# A Minibinder at the Surface of an Actinomycete Oxidase

The target, an oxidase from Actinomycetes: MVGTLPGTAYATTDEFRGLMSGFPTGVAVVTAIDHRGAPWGLTCSSLSSVTLDPPTLLVCLREDSGTLAALAAGGRFGVNLLHTDGLAAAGVFATPGDDRFARVCWEPAGGAGMPWLVDDALAFAGCAVAGTIPVGDHTIVLGEVTDVRLASGDPLLYGRRRFAVWPHAGEARR

The starting binder, 76 residues long: MSYEEEYQEQRENLLLFAKLLLERGYTAEEVLEALRNLAAMMEDGFFSGPEPQAPSKDFTEEDFKEIVQQAIEELQ

Modelled complex:
């Protein structure tokens, strides 16, 4: 577990939000299957590559998510990198409710059958959980990538507190 | 980008979300709840869980209601 250092003065929450808003990311939906076979998913922007050998990524999830509980129990998860036309899926998986998977097109993918959002993802990674690191109210999940599906589309971007499209020549001036 | 321009772009994002969620069969009340969460998550600077750490500072309940009403009108 990673905790705070005694006696350390920290940046404020507002300073930290300002910092992170200037670091644009893609947008993902992290998916899992629970022990009853029910699918889970949540919108996530806290994803990073870690190393190539073995191919490893990380995602950071809140401790109270059902998706974290499912992937921790099952040892597997999916990462769906959203394309620009997948903005609706980002909204669905950031919205409370039990019927979110009825509102998207999806199918099981890879050897472990994690949900792949076939209409909204420009790429999918099937992952095996390699470790978890609790940090306050979040958990860093390390995933070794066992399956990759590449599709088409421009990535959905998130930064400056808003979602954006991939810029093209002429559009970068806006 | 000025604060006013940034606010308007954020509002346009929320309007687009509202329209997309209504098209997916969410009720206006469900969309209101979604907008509260999305606005607050967007202000947090990242997404990582089911709920934001704090409610939106930039958008009021009346703002969300206006956005949902505008989305309904634009979809007609």
């Amino acid at each position: 577990m990673v905790g705070t250092l005694p006696g350390t003065a920290y940046a404020t929450t507002d300073e930290f939000r300002g910092l992170m808003s200037g670091f644009p990311t893609g947008v993902a939906v992290v998916t899992a299957i629970d022990h009853r076979g029910a699918p889970w998913g949540l919108t996530c922007s806290s994803l990073s590559s870690v190393t190539l050998d073995p191919p490893t990524l990380l995602v950071c999830l809140r401790e109270d998510s059902g998706t974290l509980a499912a992937l921790a129990a099952g040892g597997r998860f999916g990462v769906n990198l959203l394309h620009t036309d997948g903005l609706a899926a980002a909204g669905v998986f950031a919205t409370p409710g039990d019927d979110r998977f009825a509102r998207v097109c999806w199918e099981p993918a890879g050897g472990a059958g994690m949900p792949w959002l076939v209409d909204d993802a420009l790429a999918f990674a099937g992952c095996a959980v390699a470790g978890t690191i609790p940090v306050g109210d979040h958990t860093i999940v390390l995933g070794e990538v066992t399956d990759v599906r590449l599709a088409s589309g421009d990535p959905l971007l998130y930064g400056r507190r808003r979602f954006a499209v991939w810029p093209h020549a002429g559009e970068a001036r806006r | 980008m000025s604060y006013e321009e940034e606010y308007q772009e954020q509002r346009e994002n929320l309007l687009l979300f509202a329209k997309l969620l209504l098209e997916r069969g969410y009720t206006a009340e469900e969309v209101l709840e979604a907008l509260r969460n999305l606005a607050a998550m967007m202000e947090d600077g990242f997404f990582s869980g089911p709920e934001p750490q704090a409610p939106s500072k930039d958008f009021t309940e009346e703002d969300f209601k206006e956005i949902v009403q505008q989305a309904i009108e634009e979809l007609q």

The binder's first helix runs from target Arg161, Arg162 and Phe163 to a nonpolar patch formed by Leu87, Ala88, Gly91 and Val92. Its second helix crosses target Ala94, Thr95 and Pro96, and the following loop reaches target Ser45, Arg62 and His138.

All structures here are modeled, and the binding outcomes are predicted from them, not measured. Each variant is made from and compared with the template, the best design so far.

## The loop and the two helices

E43D/S48N/Q53Y is predicted to bind worse than the starting design. Binder Asp43 forms a salt bridge with target Arg161, which Glu43 only grazes, and Tyr53 adds contacts with target Arg62 and Asp137. Binder Asn48 keeps the backbone hydrogen bond to target Arg62 but loses serine's bond to His138, a loss that may outweigh the gains.

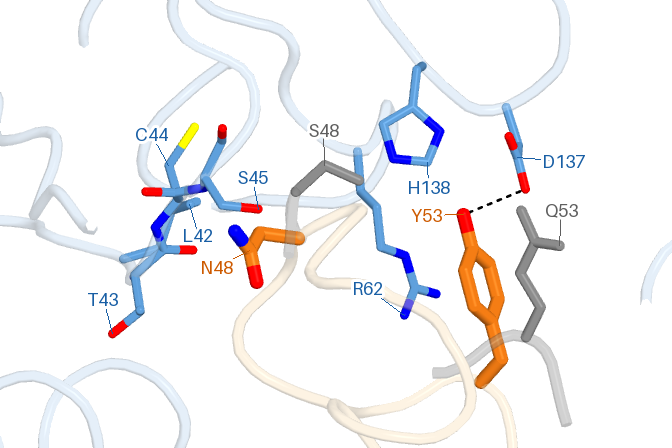
S48N and Q53Y near target Arg62, Asp137 and His138, with old side chains gray, new ones orange and target residues blue. Throughout, dashed lines are the polar contacts of just the one model drawn; the description keeps to bonds found in a majority of the models.

With E6K/L20F/E33W, predicted affinity is far lower, and the binder cannot be placed reliably. In the template, Leu20 rests on target Leu87 and Ala88, and Glu33 on target Pro96. Larger rings may crowd these spots, and binder Lys6 may be repelled by nearby target arginines, but neither explanation is tested alone.

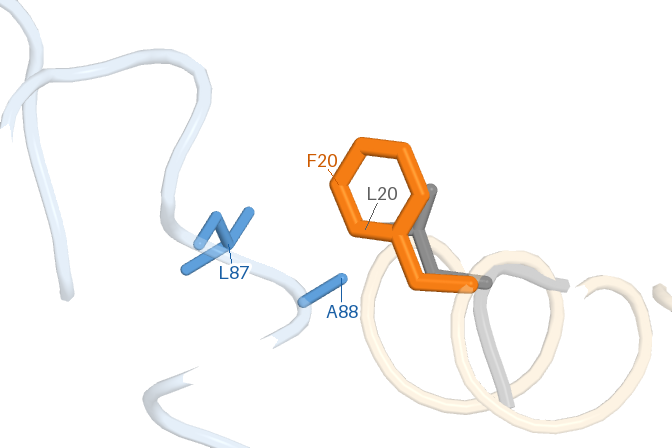
L20F beside target Leu87 and Ala88.

N37Y/E43D is predicted to bind better and becomes the template. Binder Asn37 hardly reaches the target, whereas Tyr37 lies against target Thr95 and Pro96; proline offers a good surface for an aromatic ring. Binder Asp43 again pairs with target Arg161. Either edit may contribute, and neighboring contacts also shift.

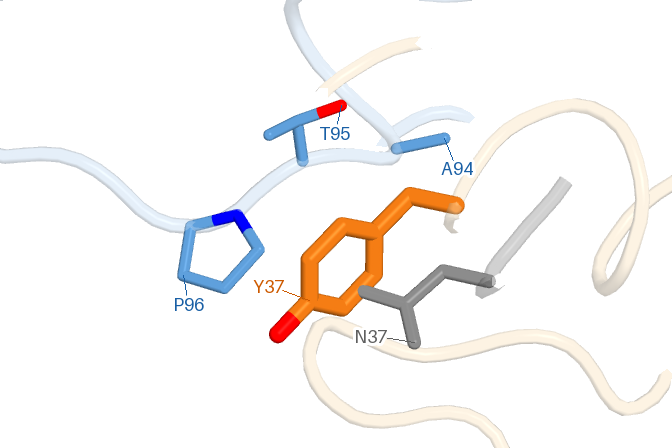
N37Y beside target Ala94, Thr95 and Pro96.

Computed binding goes down with R24M/Y26F. Both new side chains lie against target Val92 and Arg103, but binder Arg24's salt bridge to target Asp120 disappears, as does Tyr37's contact with target Thr95. The added nonpolar contact may not repay these losses or the removal of the hydroxyl at binder position 26.

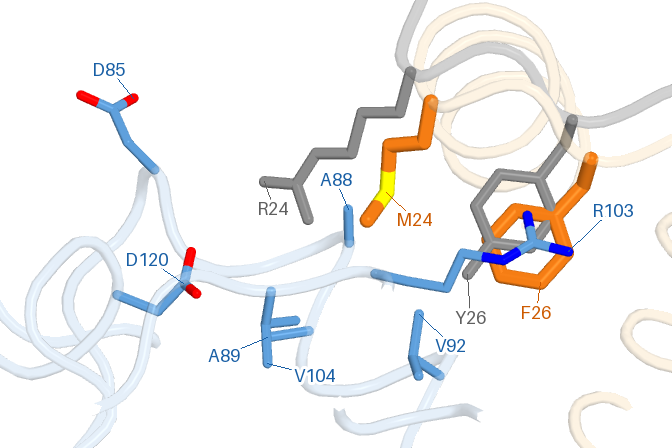
R24M and Y26F among target Ala88, Val92, Arg103 and Asp120.

By the model, F17Y/F46L/F47L is far less likely to bind, and no dependable complex emerges. In the template, Phe17 covers target Leu87, Ala88 and Gly91, Phe46 meets target Phe16 and Met20, and Phe47 leans on target His138. Burying a hydroxyl at the first site could be costly, as could shrinking both loop rings to leucine.

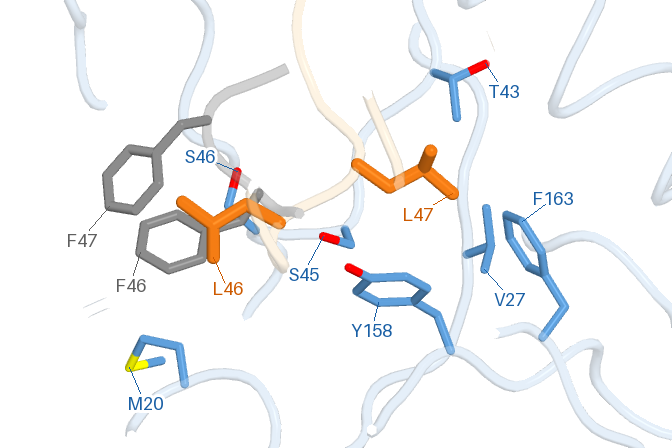
F46L and F47L, with the variant laid onto the template's pose, near target Met20, Ser45, Tyr158 and Phe163.

## The second helix and its neighbors

E30Q/Y37L/D43Q is predicted to bind far worse. The neutral glutamines give up the salt bridges from binder Glu30 to target Arg103 and from binder Asp43 to target Arg161. Binder Leu37 still touches target Pro96 but no longer Thr95. Together, the changes suggest that charge pairing, broad ring contact or both matter along this helix.

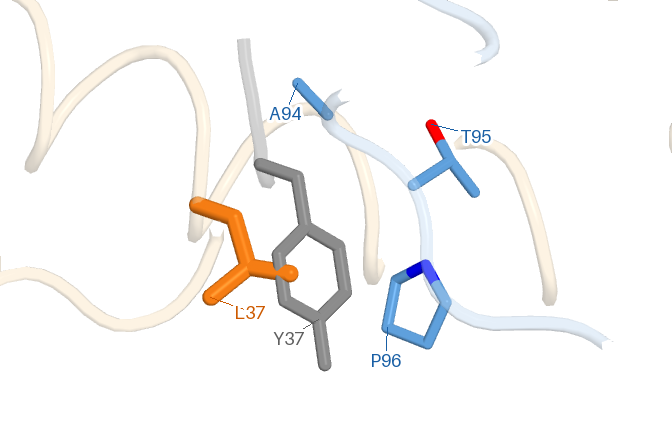
Y37L beside target Ala94, Thr95 and Pro96.

Predicted affinity falls steeply for E9D/Y26M/L38H, whose placement is uncertain. The template's Glu9 pairs with target Arg162, its Tyr26 rests on target Arg103, and its Leu38 meets target Phe163. Aspartate has less reach, methionine lacks the ring, and histidine brings polarity to a hydrophobic contact; any of these could be responsible.

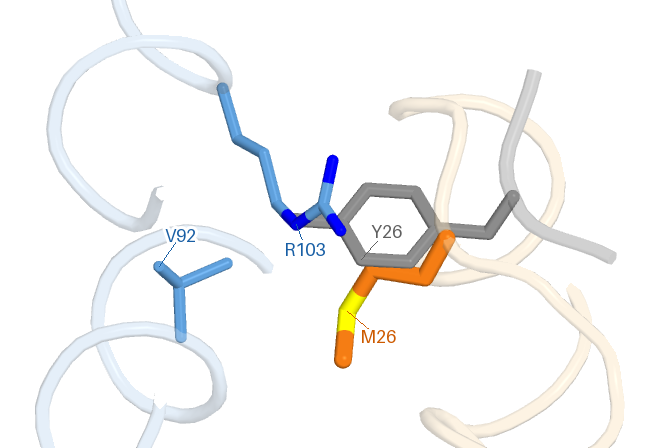
Y26M near target Val92 and Arg103.

The loop variant S48N/P50D/Q53D has lower predicted affinity. Binder Asn48 engages target Arg62 and His138 more than serine does in this template. Binder Asp53 trades a hydrogen bond to target Asp137 for a salt bridge with target Arg17, while Asp50, replacing a lightly touching proline, finds no lasting partner. The contacts do not readily explain the decline.

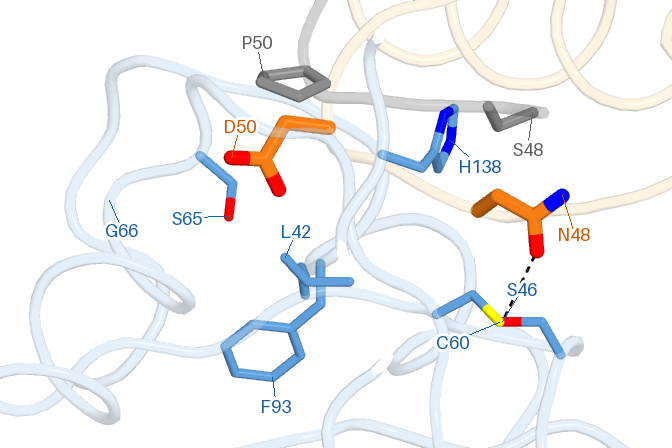
S48N and P50D, with the old binder laid onto the new pose, near target Leu42, Ser65 and His138.

A34Q/L38Y/D43Q sends computed binding sharply down and leaves no trustworthy pose. It enlarges binder Ala34, beside target Thr95, and binder Leu38, against target Phe163, while removing the charge that pairs with target Arg161. Tyrosine may be too bulky for leucine's place, though the lost salt bridge is also a plausible cause.

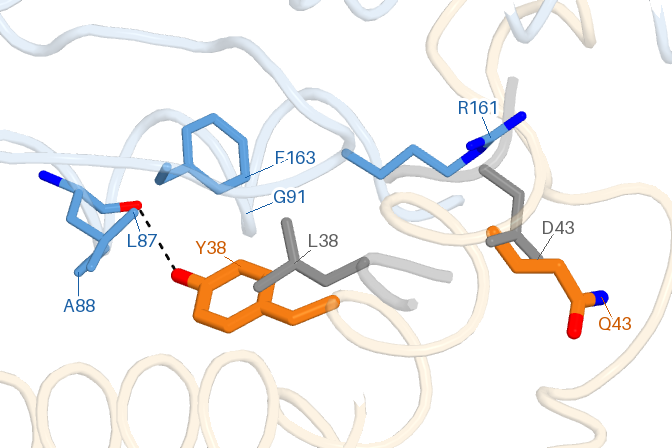
L38Y and D43Q with target Leu87, Gly91, Arg161 and Phe163.

## The nonpolar patch and the polar contacts

L21F/F46Q/P50D has higher predicted affinity, and all three edits pass into the template. Binder Phe21 covers target Gly91 and Val92, where leucine only skims the patch; glycine's lack of a side chain plausibly leaves room for the ring. Binder Gln46 exchanges packing against target Phe16 and Met20 for a hydrogen bond to His138. Binder Asp50 makes only glancing contact, so its contribution is unclear.

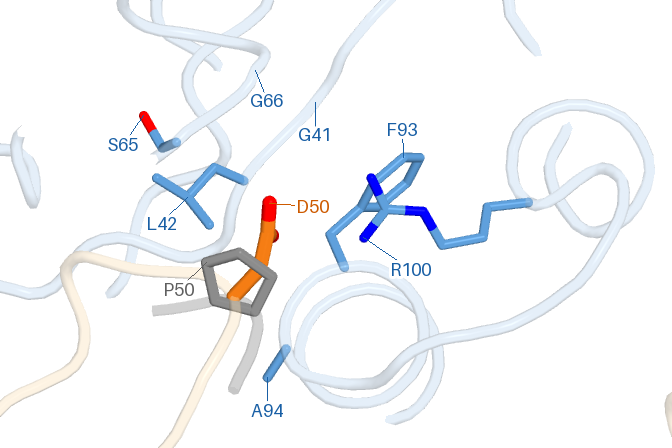
P50D near target Leu42, Ser65, Gly66 and Arg100.

E9Q/A34L is less likely to bind, by the model. Binder Gln9 lies along target Arg162 and hydrogen-bonds to it, but cannot form glutamate's salt bridge. Binder Leu34 touches target Thr95, as alanine already does. The lost charge pair is the more apparent cost, although the edits are not separated.

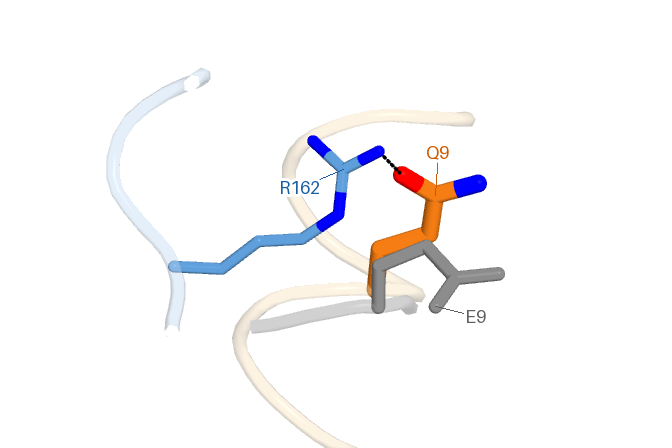
E9Q beside target Arg162.

For E6H/F47N/D50S, computed binding goes down. In the current template, Phe47 nestles among target Thr43, Cys44, Ala94, Tyr158 and Phe163, with its backbone bonded to target Ser45. Of these partners, asparagine keeps only Cys44. Its new hydrogen bonds to target Ser46 and Cys60, and one from binder Ser50 to target Asp64, apparently cannot replace a filled pocket. Binder position 6 remains peripheral.

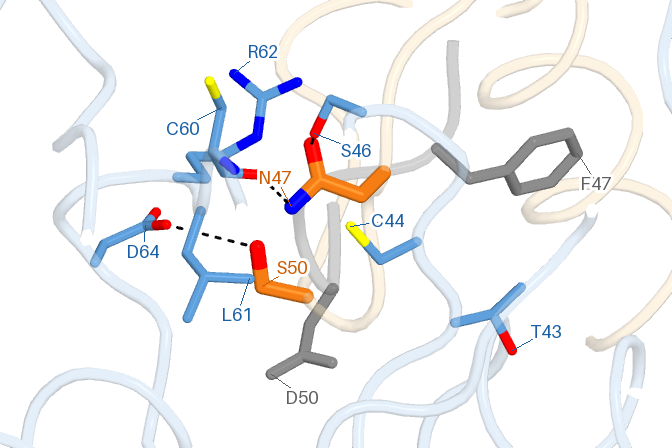
F47N and D50S near target Cys44, Ser46, Cys60 and Asp64.

D44S/S48Y leaves predicted affinity essentially unchanged, and the template stays. Binder Ser44 loses aspartate's salt bridge to target Arg17. Binder Tyr48 gives up hydrogen bonds to target Arg62 and His138 and instead rests against Ser46 and His138, while binder Gly49 gains a backbone bond to target Thr43. Gains and losses seem to cancel.

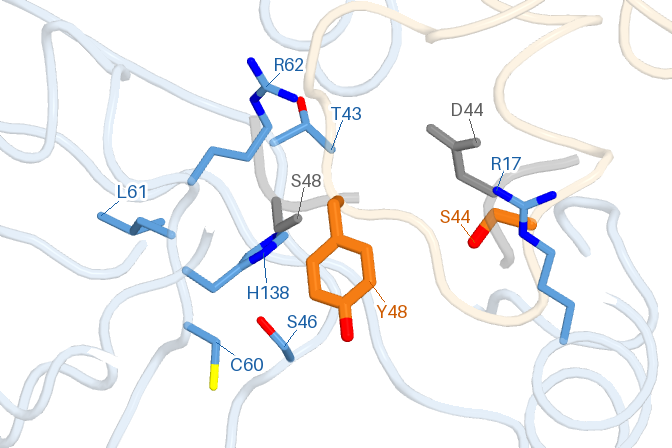
D44S and S48Y near target Arg17, Ser46, Arg62 and His138.

## The target surface around Thr95 and Arg103

L38R/K57R is predicted to bind much worse, with no reliable arrangement of the two chains. K57R preserves the positive charge that pairs with target Asp14. L38R is more drastic, placing a charge where the template's leucine packs against target Thr95. Histidine, tyrosine and arginine at binder position 38 all accompany steep declines, suggesting a need for a compact nonpolar side chain, though none is tested alone.

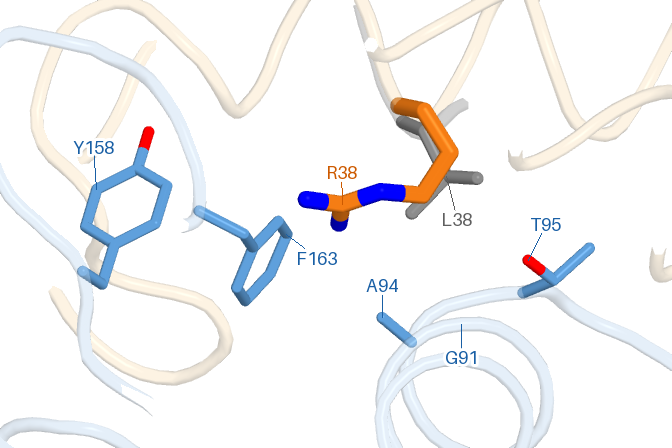
L38R among target Gly91, Ala94, Thr95, Tyr158 and Phe163.

Computed binding goes up with M1Q/R24M/A34K, which becomes the template. Binder Lys34 keeps alanine's contact with target Thr95 and adds hydrogen bonds to that residue and the backbone of Pro96, which a leucine side chain cannot supply. Binder Met24 lies on target Val92 and Arg103 instead of Ala88, and Gln1 gives up methionine's contact with target Arg162. Because R24M also appears in a variant with lower predicted affinity, Lys34 is an attractive explanation, but an unproven one.

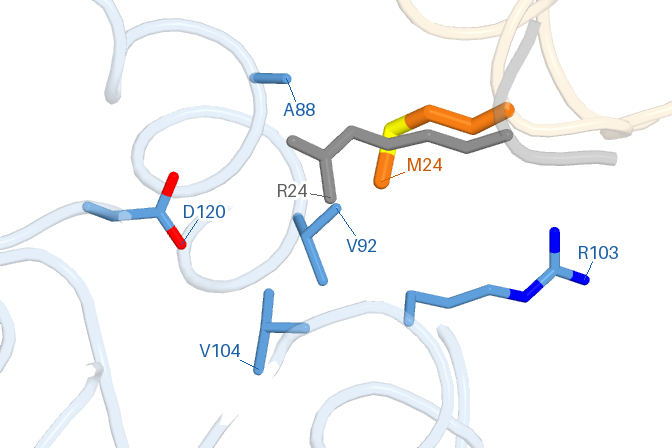
R24M among target Ala88, Val92, Arg103 and Asp120.

## The interface as a whole

The best design carries M1Q/L21F/R24M/A34K/N37Y/E43D/F46Q/P50D and is predicted to bind far better than the start, with a confidently modeled interface.

Its sequence: QSYEEEYQEQRENLLLFAKLFLEMGYTAEEVLEKLRYLAAMMDDGQFSGDEPQAPSKDFTEEDFKEIVQQAIEELQ

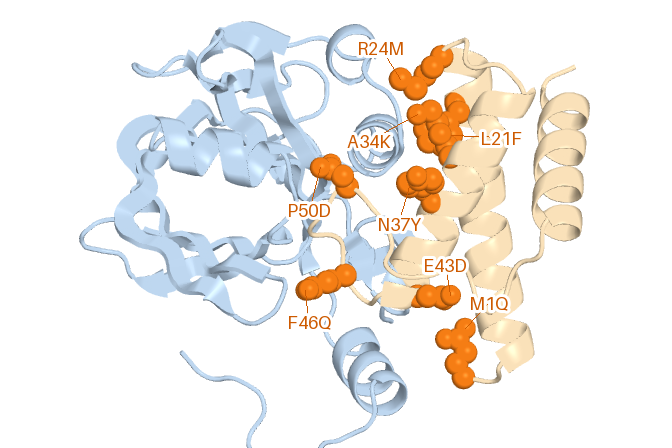
The final complex, with the target pale blue, the binder pale orange and side chains that differ from the start as orange spheres.

The predictions favor nonpolar packing bordered by matched charges, though every preference is inferred from edits made in groups. On the binder's first helix, Leu16, Phe17, Leu20, Phe21 and Met24 cover the target patch from Leu87 to Val92, with binder Tyr26 against target Arg103. Around target Thr95 and Pro96, the favored binder has a long hydrogen-bond donor at 34, an aromatic ring at 37 and leucine at 38. In its loop, Phe47 fills the pocket beside target Tyr158 and Phe163, while Gln46 and Ser48 hydrogen-bond to target His138.

The target's arginines favor acidic partners: binder Glu9 for Arg162, binder Asp43 for Arg161 and, in the final model, binder Asp50 for Arg100. Not every salt bridge appears essential, since the one from binder Asp44 is lost alongside S48Y with little predicted change. The predictions argue against neutralizing binder positions 9 or 43, shrinking the rings at 37 or 47, replacing Tyr26, using asparagine at 48, or putting a bulky polar or charged side chain at 38.